# A minibinder against the sporulation protein YabP

A phenylalanine on one strand of YabP, a sporulation protein from Bacillaceae, is the landmark of this site: an aromatic ring in a stretch rich in acidic side chains. A second strand segment offers backbone groups for hydrogen bonding.

Target sequence: MDSTGGKTVEHDVTMRGRKVIEITGVKQVESFDSEEFLLETVMGFLSIRGQNLQMKNLDVDKGVVSIKGKVYDLVYVDEHGGDKAKGLFSKLFK

Starting binder, 82 residues: NNEYDMEGLSEEEKRAHYKEGFRILLRLLKKHGVPLVLKGKSDIYALKRFVRKHAGEISERQFRLIMNFFKFLFRMMFGEEQ

Here is the predicted structure of the unmutated complex.
């Protein structure tokens, strides 16, 4: 079941050698540093945590991000870290 | 003085300042319908020119945060500080 009547940007995550991650379907990079990236994707917000992360390439028109570094976690968080879902997490764990 | 804002900050505080600078940049880009594209150094130079062109729309502190973020971005993409 397609969500639209036209083409959709596919969201894929491809990791090679646990050193390079290529992500498609990216709408924006919300924040990043050497230990984490927070990406808005067409399938929700994706948190990528790791060590010595570098942004190799970013093109939001094509929806592509390339990250180099050692990946620890990939977690979908449904909101970009500031909406209702994050608020609920804060109340439960803070 | 760009370096003054970062003087005496822990690494954790520096990361928070870089993230704040990035958020301000994203807001300014969104306001003007400019997509974020970073493939090489020329893209960062173009972003710096864009920020300078619109510097009147942000505070001096916000401008310094963005410029400090660009230094961090260079490191993150090219490994230029050794």
């Amino acid at each position: 079941m397609d969500s639209t009547g036209g083409k959709t940007v596919e969201h894929d995550v491809t990791m090679r050698g646990r050193k390079v991650i290529e992500i498609t379907g990216v709408k924006q990079v919300e924040s990043f540093d050497s230990e984490e990236f927070l990406l808005e994707t067409v399938m929700g917000f994706l948190s990528i945590r790791g060590q010595n992360l570098q942004m190799k390439n970013l093109d939001v028109d094509k929806g592509v991000v390339s990250i180099k570094g050692k990946v620890y976690d990939l977690v979908y968080v449904d909101e970009h870290g500031g909406d209702k879902a994050k608020g609920l997490f804060s109340k439960l764990f803070k | 003085n760009n370096e003054y804002d970062m003087e005496g900050l822990s690494e954790e505080e520096k990361r928070a300042h870089y993230k704040e600078g990035f958020r301000i940049l994203l807001r300014l880009l969104k306001k003007h319908g400019v997509p974020l594209v970073l493939k090489g150094k020329s893209d960062i130079y173009a972003l710096k020119r864009f920020v300078r062109k619109h510097a009147g729309e942000i505070s001096e502190r916000q401008f310094r945060l963005i410029m400090n973020f660009f230094k961090f971005l260079f490191r993150m993409m090219f490994g230029e500080e050794q």

All structures and outcomes here come from computational prediction, and none has been tested experimentally.

That phenylalanine is the target's Phe32. The binder surrounds it with Phe22 from helix 1 and Phe69, Phe72, Leu73 and Met76 from helix 3, while Arg15 and Lys19 form salt bridges to the target's Asp33. A binder loop, residues 35 to 39, follows the target from Leu58 to Asp61, held by backbone hydrogen bonds. Each trial places mutations in the best binder so far, the template, and is compared with it.

## Trial 1: V37A

V37A is inferior by the score. The binder's Val37 rests against the target's Asp59, whereas alanine only grazes Leu58 and Asp59, and Lys19 also loses its packing against the target's Asp33. Valine's branched side chain may both cover the target and favor an extended backbone here.

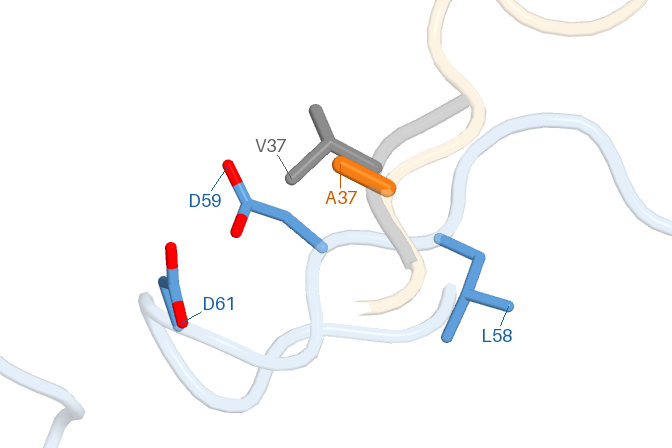
V37A near the target's Leu58, Asp59 and Asp61, with the old side chain gray, the new one orange and target residues blue. Each close-up shows one of several predicted models, with close polar atoms joined by dashes; the description keeps to bonds found in a majority of the models.

## Trial 2: F22L and L73I

With F22L and L73I, the design is far inferior by the score. In the template, Phe22 spans the target's Val29 to Phe32, and Leu73 meets Phe32. The mutant cannot be placed reliably. Both replacements are hydrophobic, so shape probably matters, though either could be responsible.

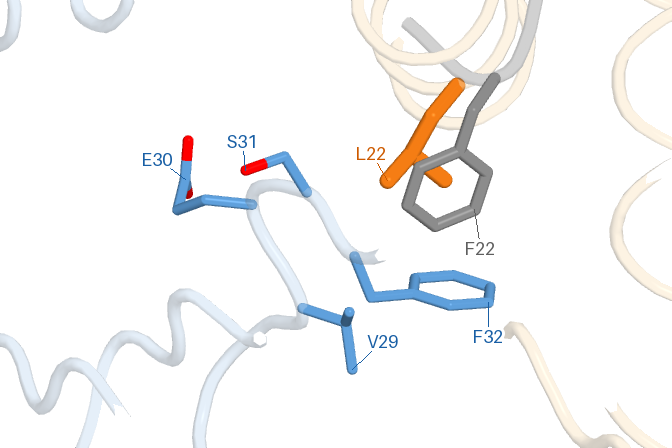
F22L with the target's Val29, Glu30, Ser31 and Phe32.

## Trial 3: R15F and F72V

R15F with F72V scores as inferior. The pair removes Arg15's salt bridge to the target's Asp33 and the Phe72 ring that covers Phe32 and Asp33. The resulting pose is uncertain, and the two losses cannot be weighed separately.

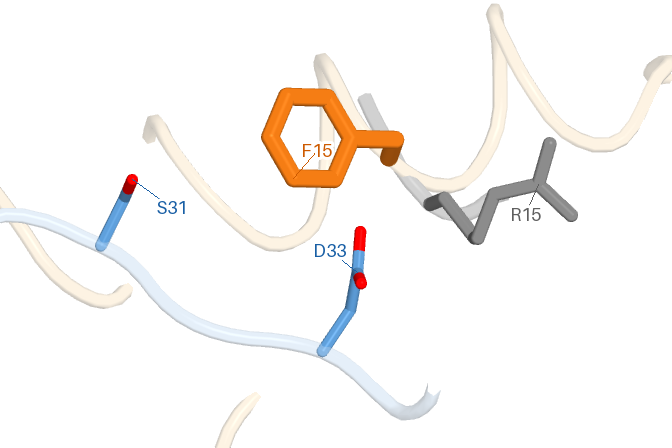
R15F with the target's Ser31 and Asp33.

## Trial 4: L26A and F69Y

Combining L26A and F69Y gives a far inferior score. Alanine shortens a side chain that reaches the target's Glu30, and tyrosine adds a hydroxyl to a ring touching Phe32. No dependable complex emerges to show which matters more.

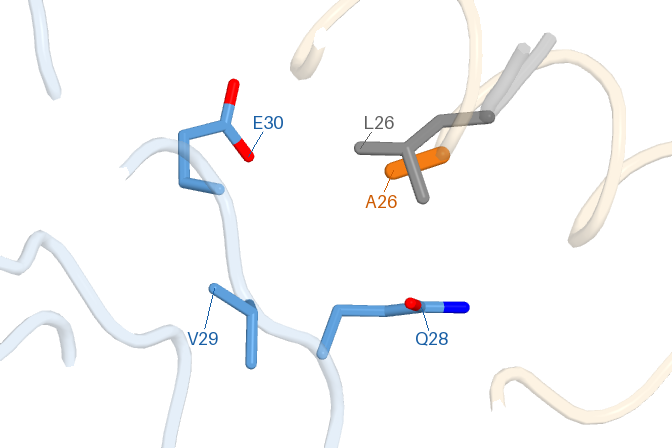
L26A with the target's Gln28, Val29 and Glu30.

## Trial 5: L36W and L73M

L36W plus L73M is far inferior by the score. The binder's Leu36 lies against the target's Leu58 and Val60, with a backbone hydrogen bond to Val60, while Leu73 touches Phe32. Tryptophan may crowd the strand pairing, or methionine may fit poorly, but the docking is too uncertain to tell.

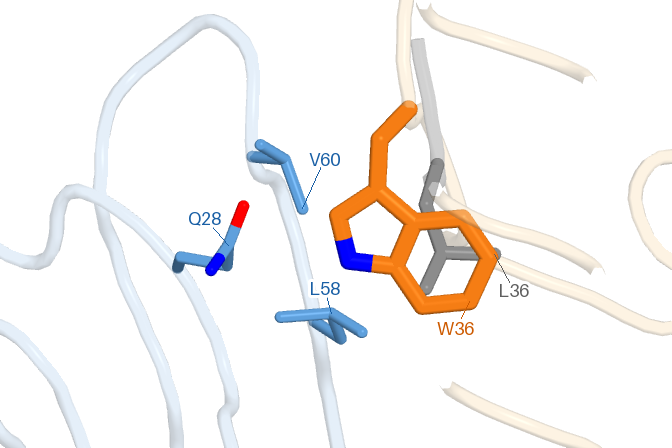
L36W with the target's Gln28, Leu58 and Val60.

## Trial 6: F22M

F22M alone is inferior by the score, and the binder's placement becomes unreliable. This isolates the position. A flexible methionine apparently cannot replace the broad, flat ring lying over the target's Val29 to Phe32.

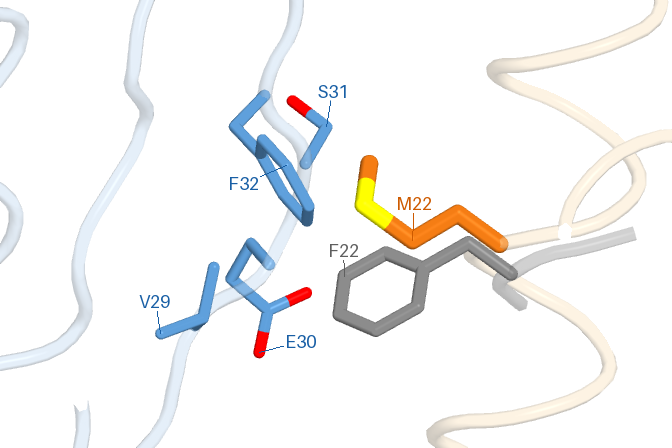
F22M with the target's Val29, Glu30, Ser31 and Phe32.

## Trial 7: P35K and G40T

P35K with G40T is superior by the score and becomes the template. Pro35 simply rests against the target's Asp61; lysine keeps that contact and adds a salt bridge, although Leu36 loses its packing against the target's Val60. Position 40 has no lasting target contact before or after. The charge pair is a plausible explanation, but threonine could also help by restraining the loop.

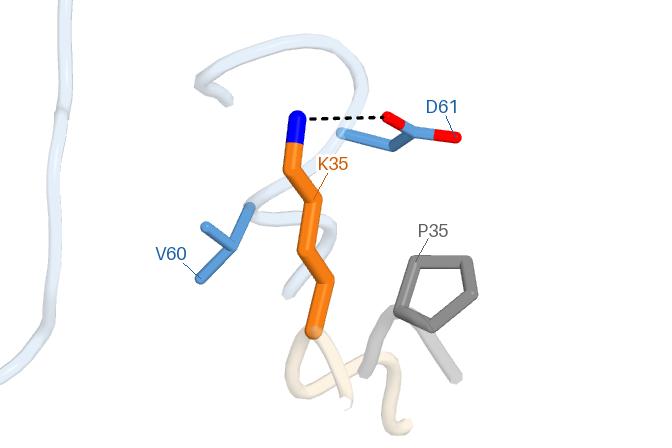
P35K with the target's Val60 and Asp61.

## Trial 8: R15H

R15H leaves the score essentially unchanged, and the template keeps arginine. Arg15 now bridges to the target's Asp33 and Glu35, whereas the shorter, mostly neutral histidine just brushes Asp33. These salt bridges seem dispensable, perhaps because Lys19 also pairs with Asp33.

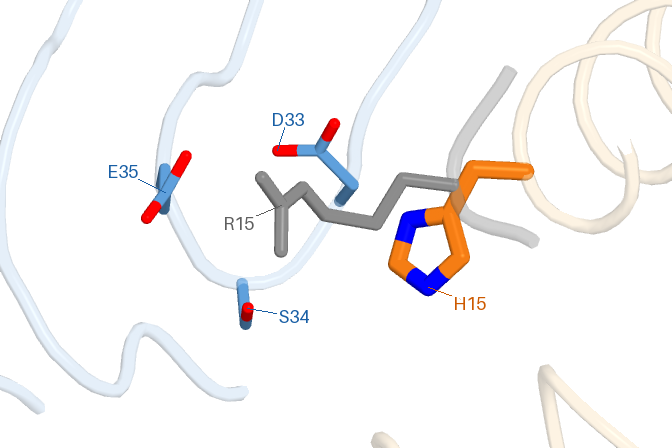
R15H with the target's Asp33, Ser34 and Glu35.

## Trial 9: K39R and M76A

Together, K39R and M76A are far inferior by the score, with no trustworthy pose. Lys39 pairs with the target's Asp59, close to the like charge of Lys62. Met76 reaches the target's Phe32, Asp33, Ser34, Phe37, Leu53 and Gln54. Alanine would leave much of that space empty, though the bulkier arginine may share the blame.

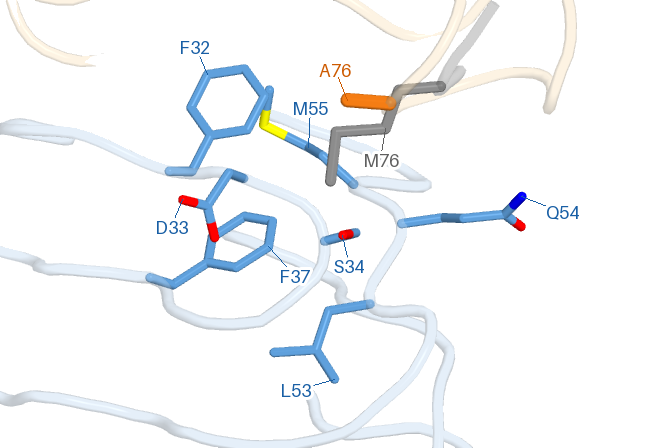
M76A with the target's Phe32, Asp33, Ser34, Phe37, Leu53, Gln54 and Met55.

## Trial 10: K19V and E20R

The score rates K19V with E20R inferior. Valine touches the target's Ser31 but gives up Lys19's salt bridge to Asp33. Neither residue at position 20 engages the target consistently, so the lost charge pair is the likelier cause.

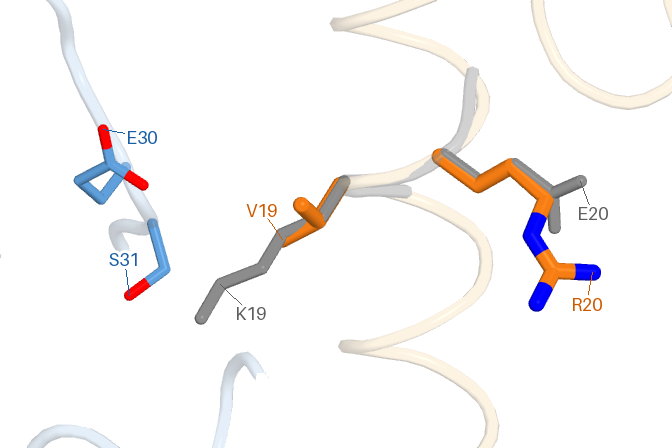
K19V and E20R with the target's Glu30 and Ser31, the old binder overlaid on the new pose.

## Trial 11: L26K and F69Y

L26K with F69Y is inferior by the score. Where Leu26 only skims the target, lysine hydrogen bonds to the backbone of Val29 and Glu30, and Tyr69 retains the Phe32 contact. The binder also gains contacts with the target's Met55 and Asn57. However, Phe22 loses Glu30 and Phe72 loses Phe32, so the new interactions may come at the expense of aromatic packing.

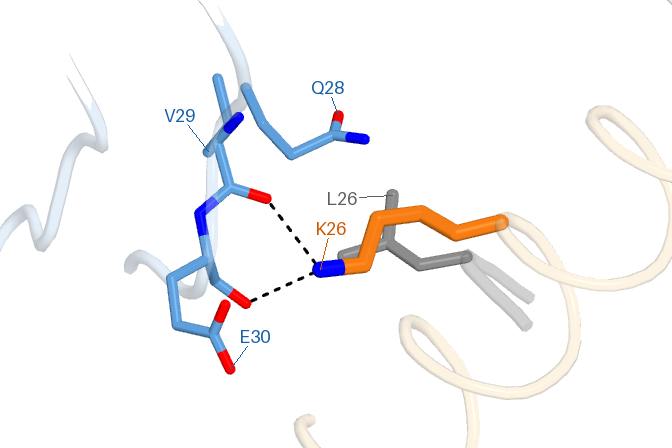
L26K with the target's Gln28, Val29 and Glu30.

## Trial 12: A16P and F72A

A16P and F72A yield an inferior score. Ala72 cannot reach the target's Phe32 and Asp33 as the ring does, and Met76 loses contact with the target's Phe37. Position 16 stays clear of the target, but proline could disturb helix 1, so the missing ring is only one candidate cause.

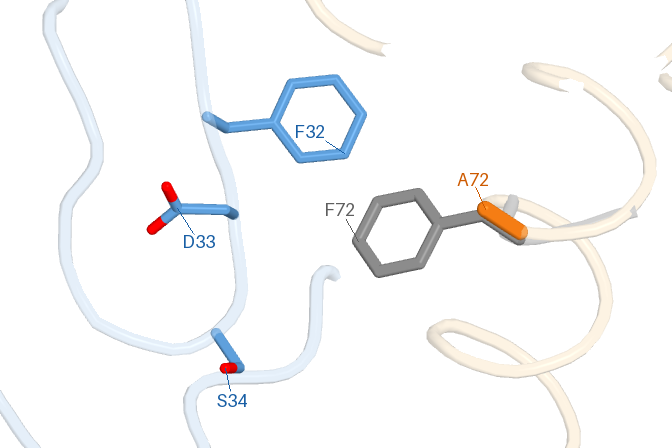
F72A with the target's Phe32, Asp33 and Ser34.

## Trial 13: R23V and V37N

R23V paired with V37N is inferior by the score. Valine loses Arg23's contact with the target's Phe93, while Asn37 still meets Asp59. The binder shifts, gaining contacts with the target's Val60 and Met55, but Lys19 loses its salt bridge and Phe22 leaves Glu30 and Ser31. The loosened hold of helix 1 may explain the result.

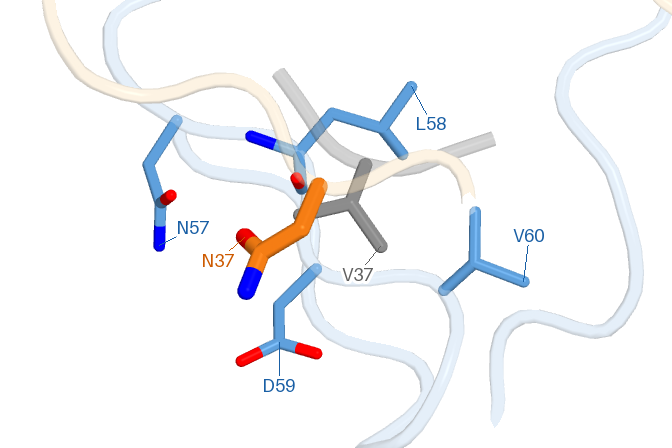
V37N with the target's Asn57, Leu58, Asp59 and Val60.

## Trial 14: F22Y and R52K

F22Y with R52K scores as superior, and both are carried forward. Tyr22 preserves the ring's contacts from the target's Val29 to Phe32 and adds a hydrogen bond to the Val29 backbone. Leu26 now meets the target's Gln28, and Met76 forms a backbone hydrogen bond with Met55. Position 52, in helix 2, has no persistent target contact, making tyrosine the more likely contributor.

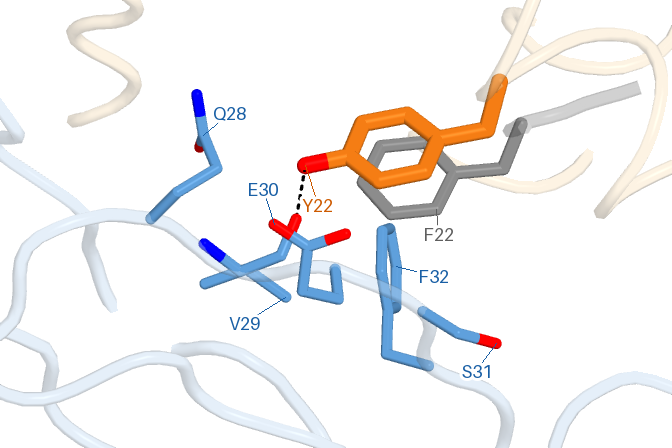
F22Y with the target's Gln28, Val29, Glu30, Ser31 and Phe32.

## Trial 15: K71P

K71P is superior by the score and joins the template. Neither lysine nor proline at this helix 3 position holds a target contact, so the interface does not explain the gain. Proline usually strains a helix; here it might adjust the backbone beside Phe72, but that is conjecture.

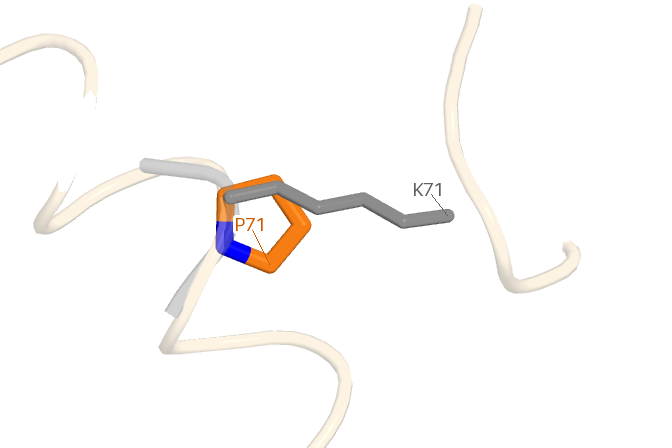
K71P, with no target residue near enough to draw.

## Trial 16: K35G and F72L

By the score, K35G with F72L is far inferior. Lys35 lies along the target's Val60 and Asp61, whereas glycine scarcely reaches Asp61. Leu72 fails to maintain the ring's contacts with Phe32 and Asp33. Two separate parts of the interface thin out at once, and either could account for the drop.

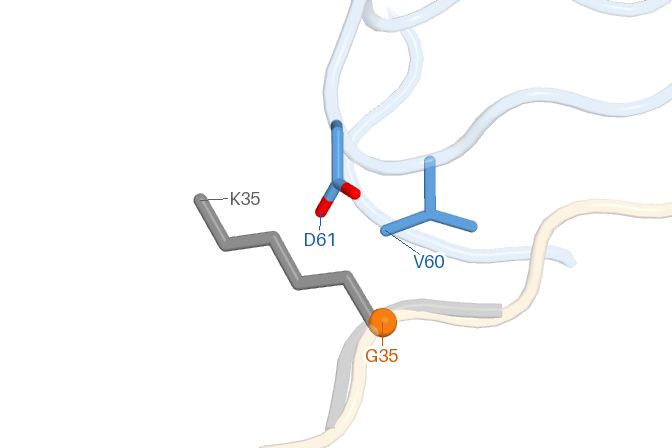
K35G with the target's Val60 and Asp61.

## Trial 17: K19W

K19W proves far inferior by the score. Tryptophan contacts the target's Ser31 and Leu92 and hydrogen bonds to the Phe32 backbone, but the Asp33 salt bridge disappears. Tyr22 also loses Glu30 and Ser31, and Lys35 loses Val60. As with valine, the missing positive charge probably matters, and the added bulk may unseat neighboring contacts.

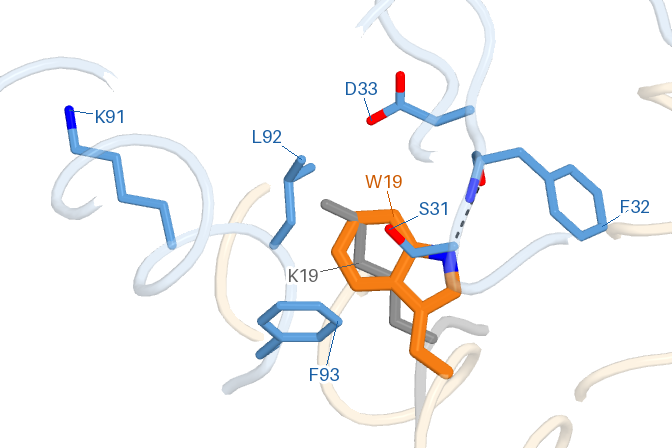
K19W with the target's Ser31, Phe32, Asp33, Lys91, Leu92 and Phe93.

## Trial 18: Y22M and K39R

Y22M and K39R make the design far inferior by the score. Met22 reaches only the target's Ser31 and Phe32, giving up Val29, Glu30 and the hydrogen bond, while Leu26 loses Gln28. Arg39 keeps the Asp59 salt bridge, still near Lys62, but loses lysine's close packing. Trial 6 points toward the missing ring, without clearing arginine.

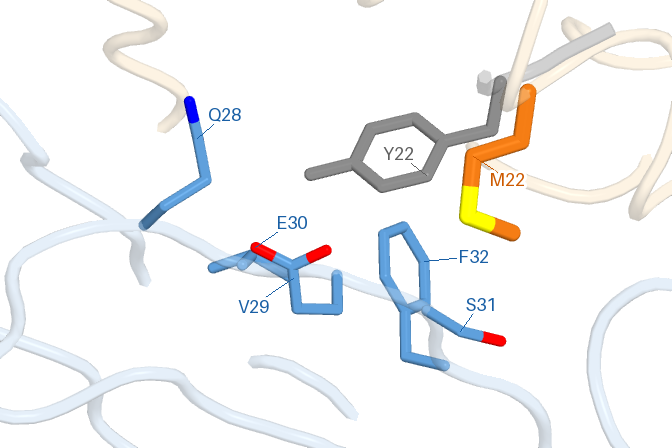
Y22M with the target's Gln28, Val29, Glu30, Ser31 and Phe32.

## Trial 19: Y22F and K35P

Y22F and K35P, which restore two starting residues, are inferior by the score. Phe22 covers the same target residues but cannot hydrogen bond to Val29, and Pro35 touches Asp61 without reaching Val60. This supports tyrosine and lysine as a pair, without dividing the credit.

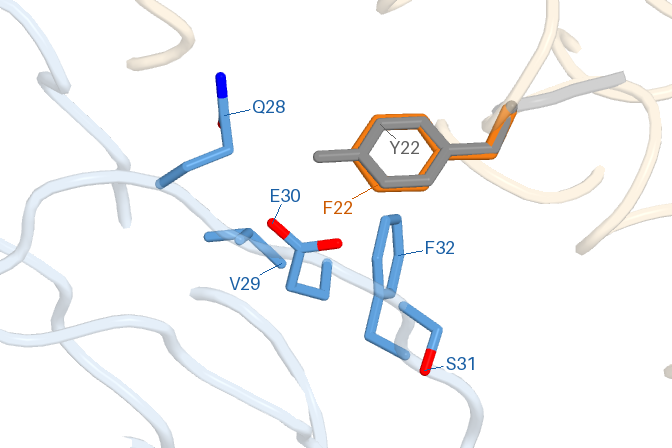
Y22F with the target's Gln28, Val29, Glu30, Ser31 and Phe32.

## The resulting design

The best design is the template from trial 15, carrying F22Y, P35K, G40T, R52K and K71P. It is far superior to the start by the score, and its interface is predicted with confidence.

Final sequence: NNEYDMEGLSEEEKRAHYKEGYRILLRLLKKHGVKLVLKTKSDIYALKRFVKKHAGEISERQFRLIMNFFPFLFRMMFGEEQ

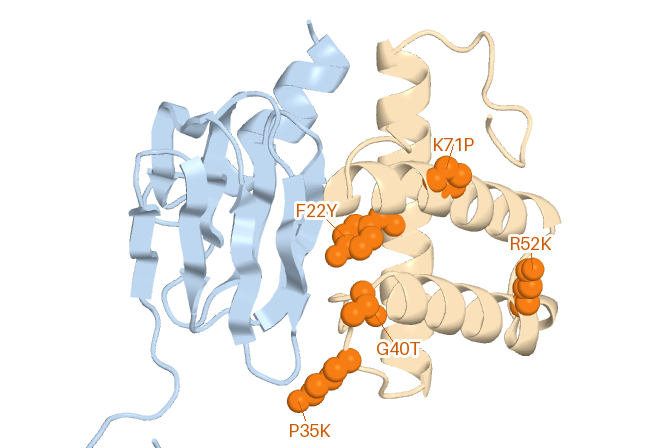
The whole final complex, with the target pale blue, the binder pale orange and side chains that differ from the start as orange spheres.

## What YabP wants from a binder

The predictions favor a hydrophobic enclosure around the target's Phe32, built from the binder's Phe69, Phe72, Leu73 and long Met76, with Met77 against the target's Met55. These positions were only changed alongside others, so their individual importance is uncertain. Binder position 22 is clearer: it needs an aromatic ring along the target strand, probably best a tyrosine that can bond to the Val29 backbone.

In the binder loop, the favored arrangement has Leu36 and Leu38 pairing through their backbones with the target's Val60 and Leu58, and valine at 37. Lysines suit the acidic surroundings, with Lys19 at the target's Asp33, Lys39 at Asp59 and Lys35 beside Asp61. Arg15 appears more negotiable, and proline at 71 is favored for reasons the contacts do not reveal.

The predictions argue against shrinking the side chains around Phe32, removing the ring at 22, placing alanine at 37, or trading Lys19 for a hydrophobic residue. They also caution against new contacts that displace the existing aromatic packing.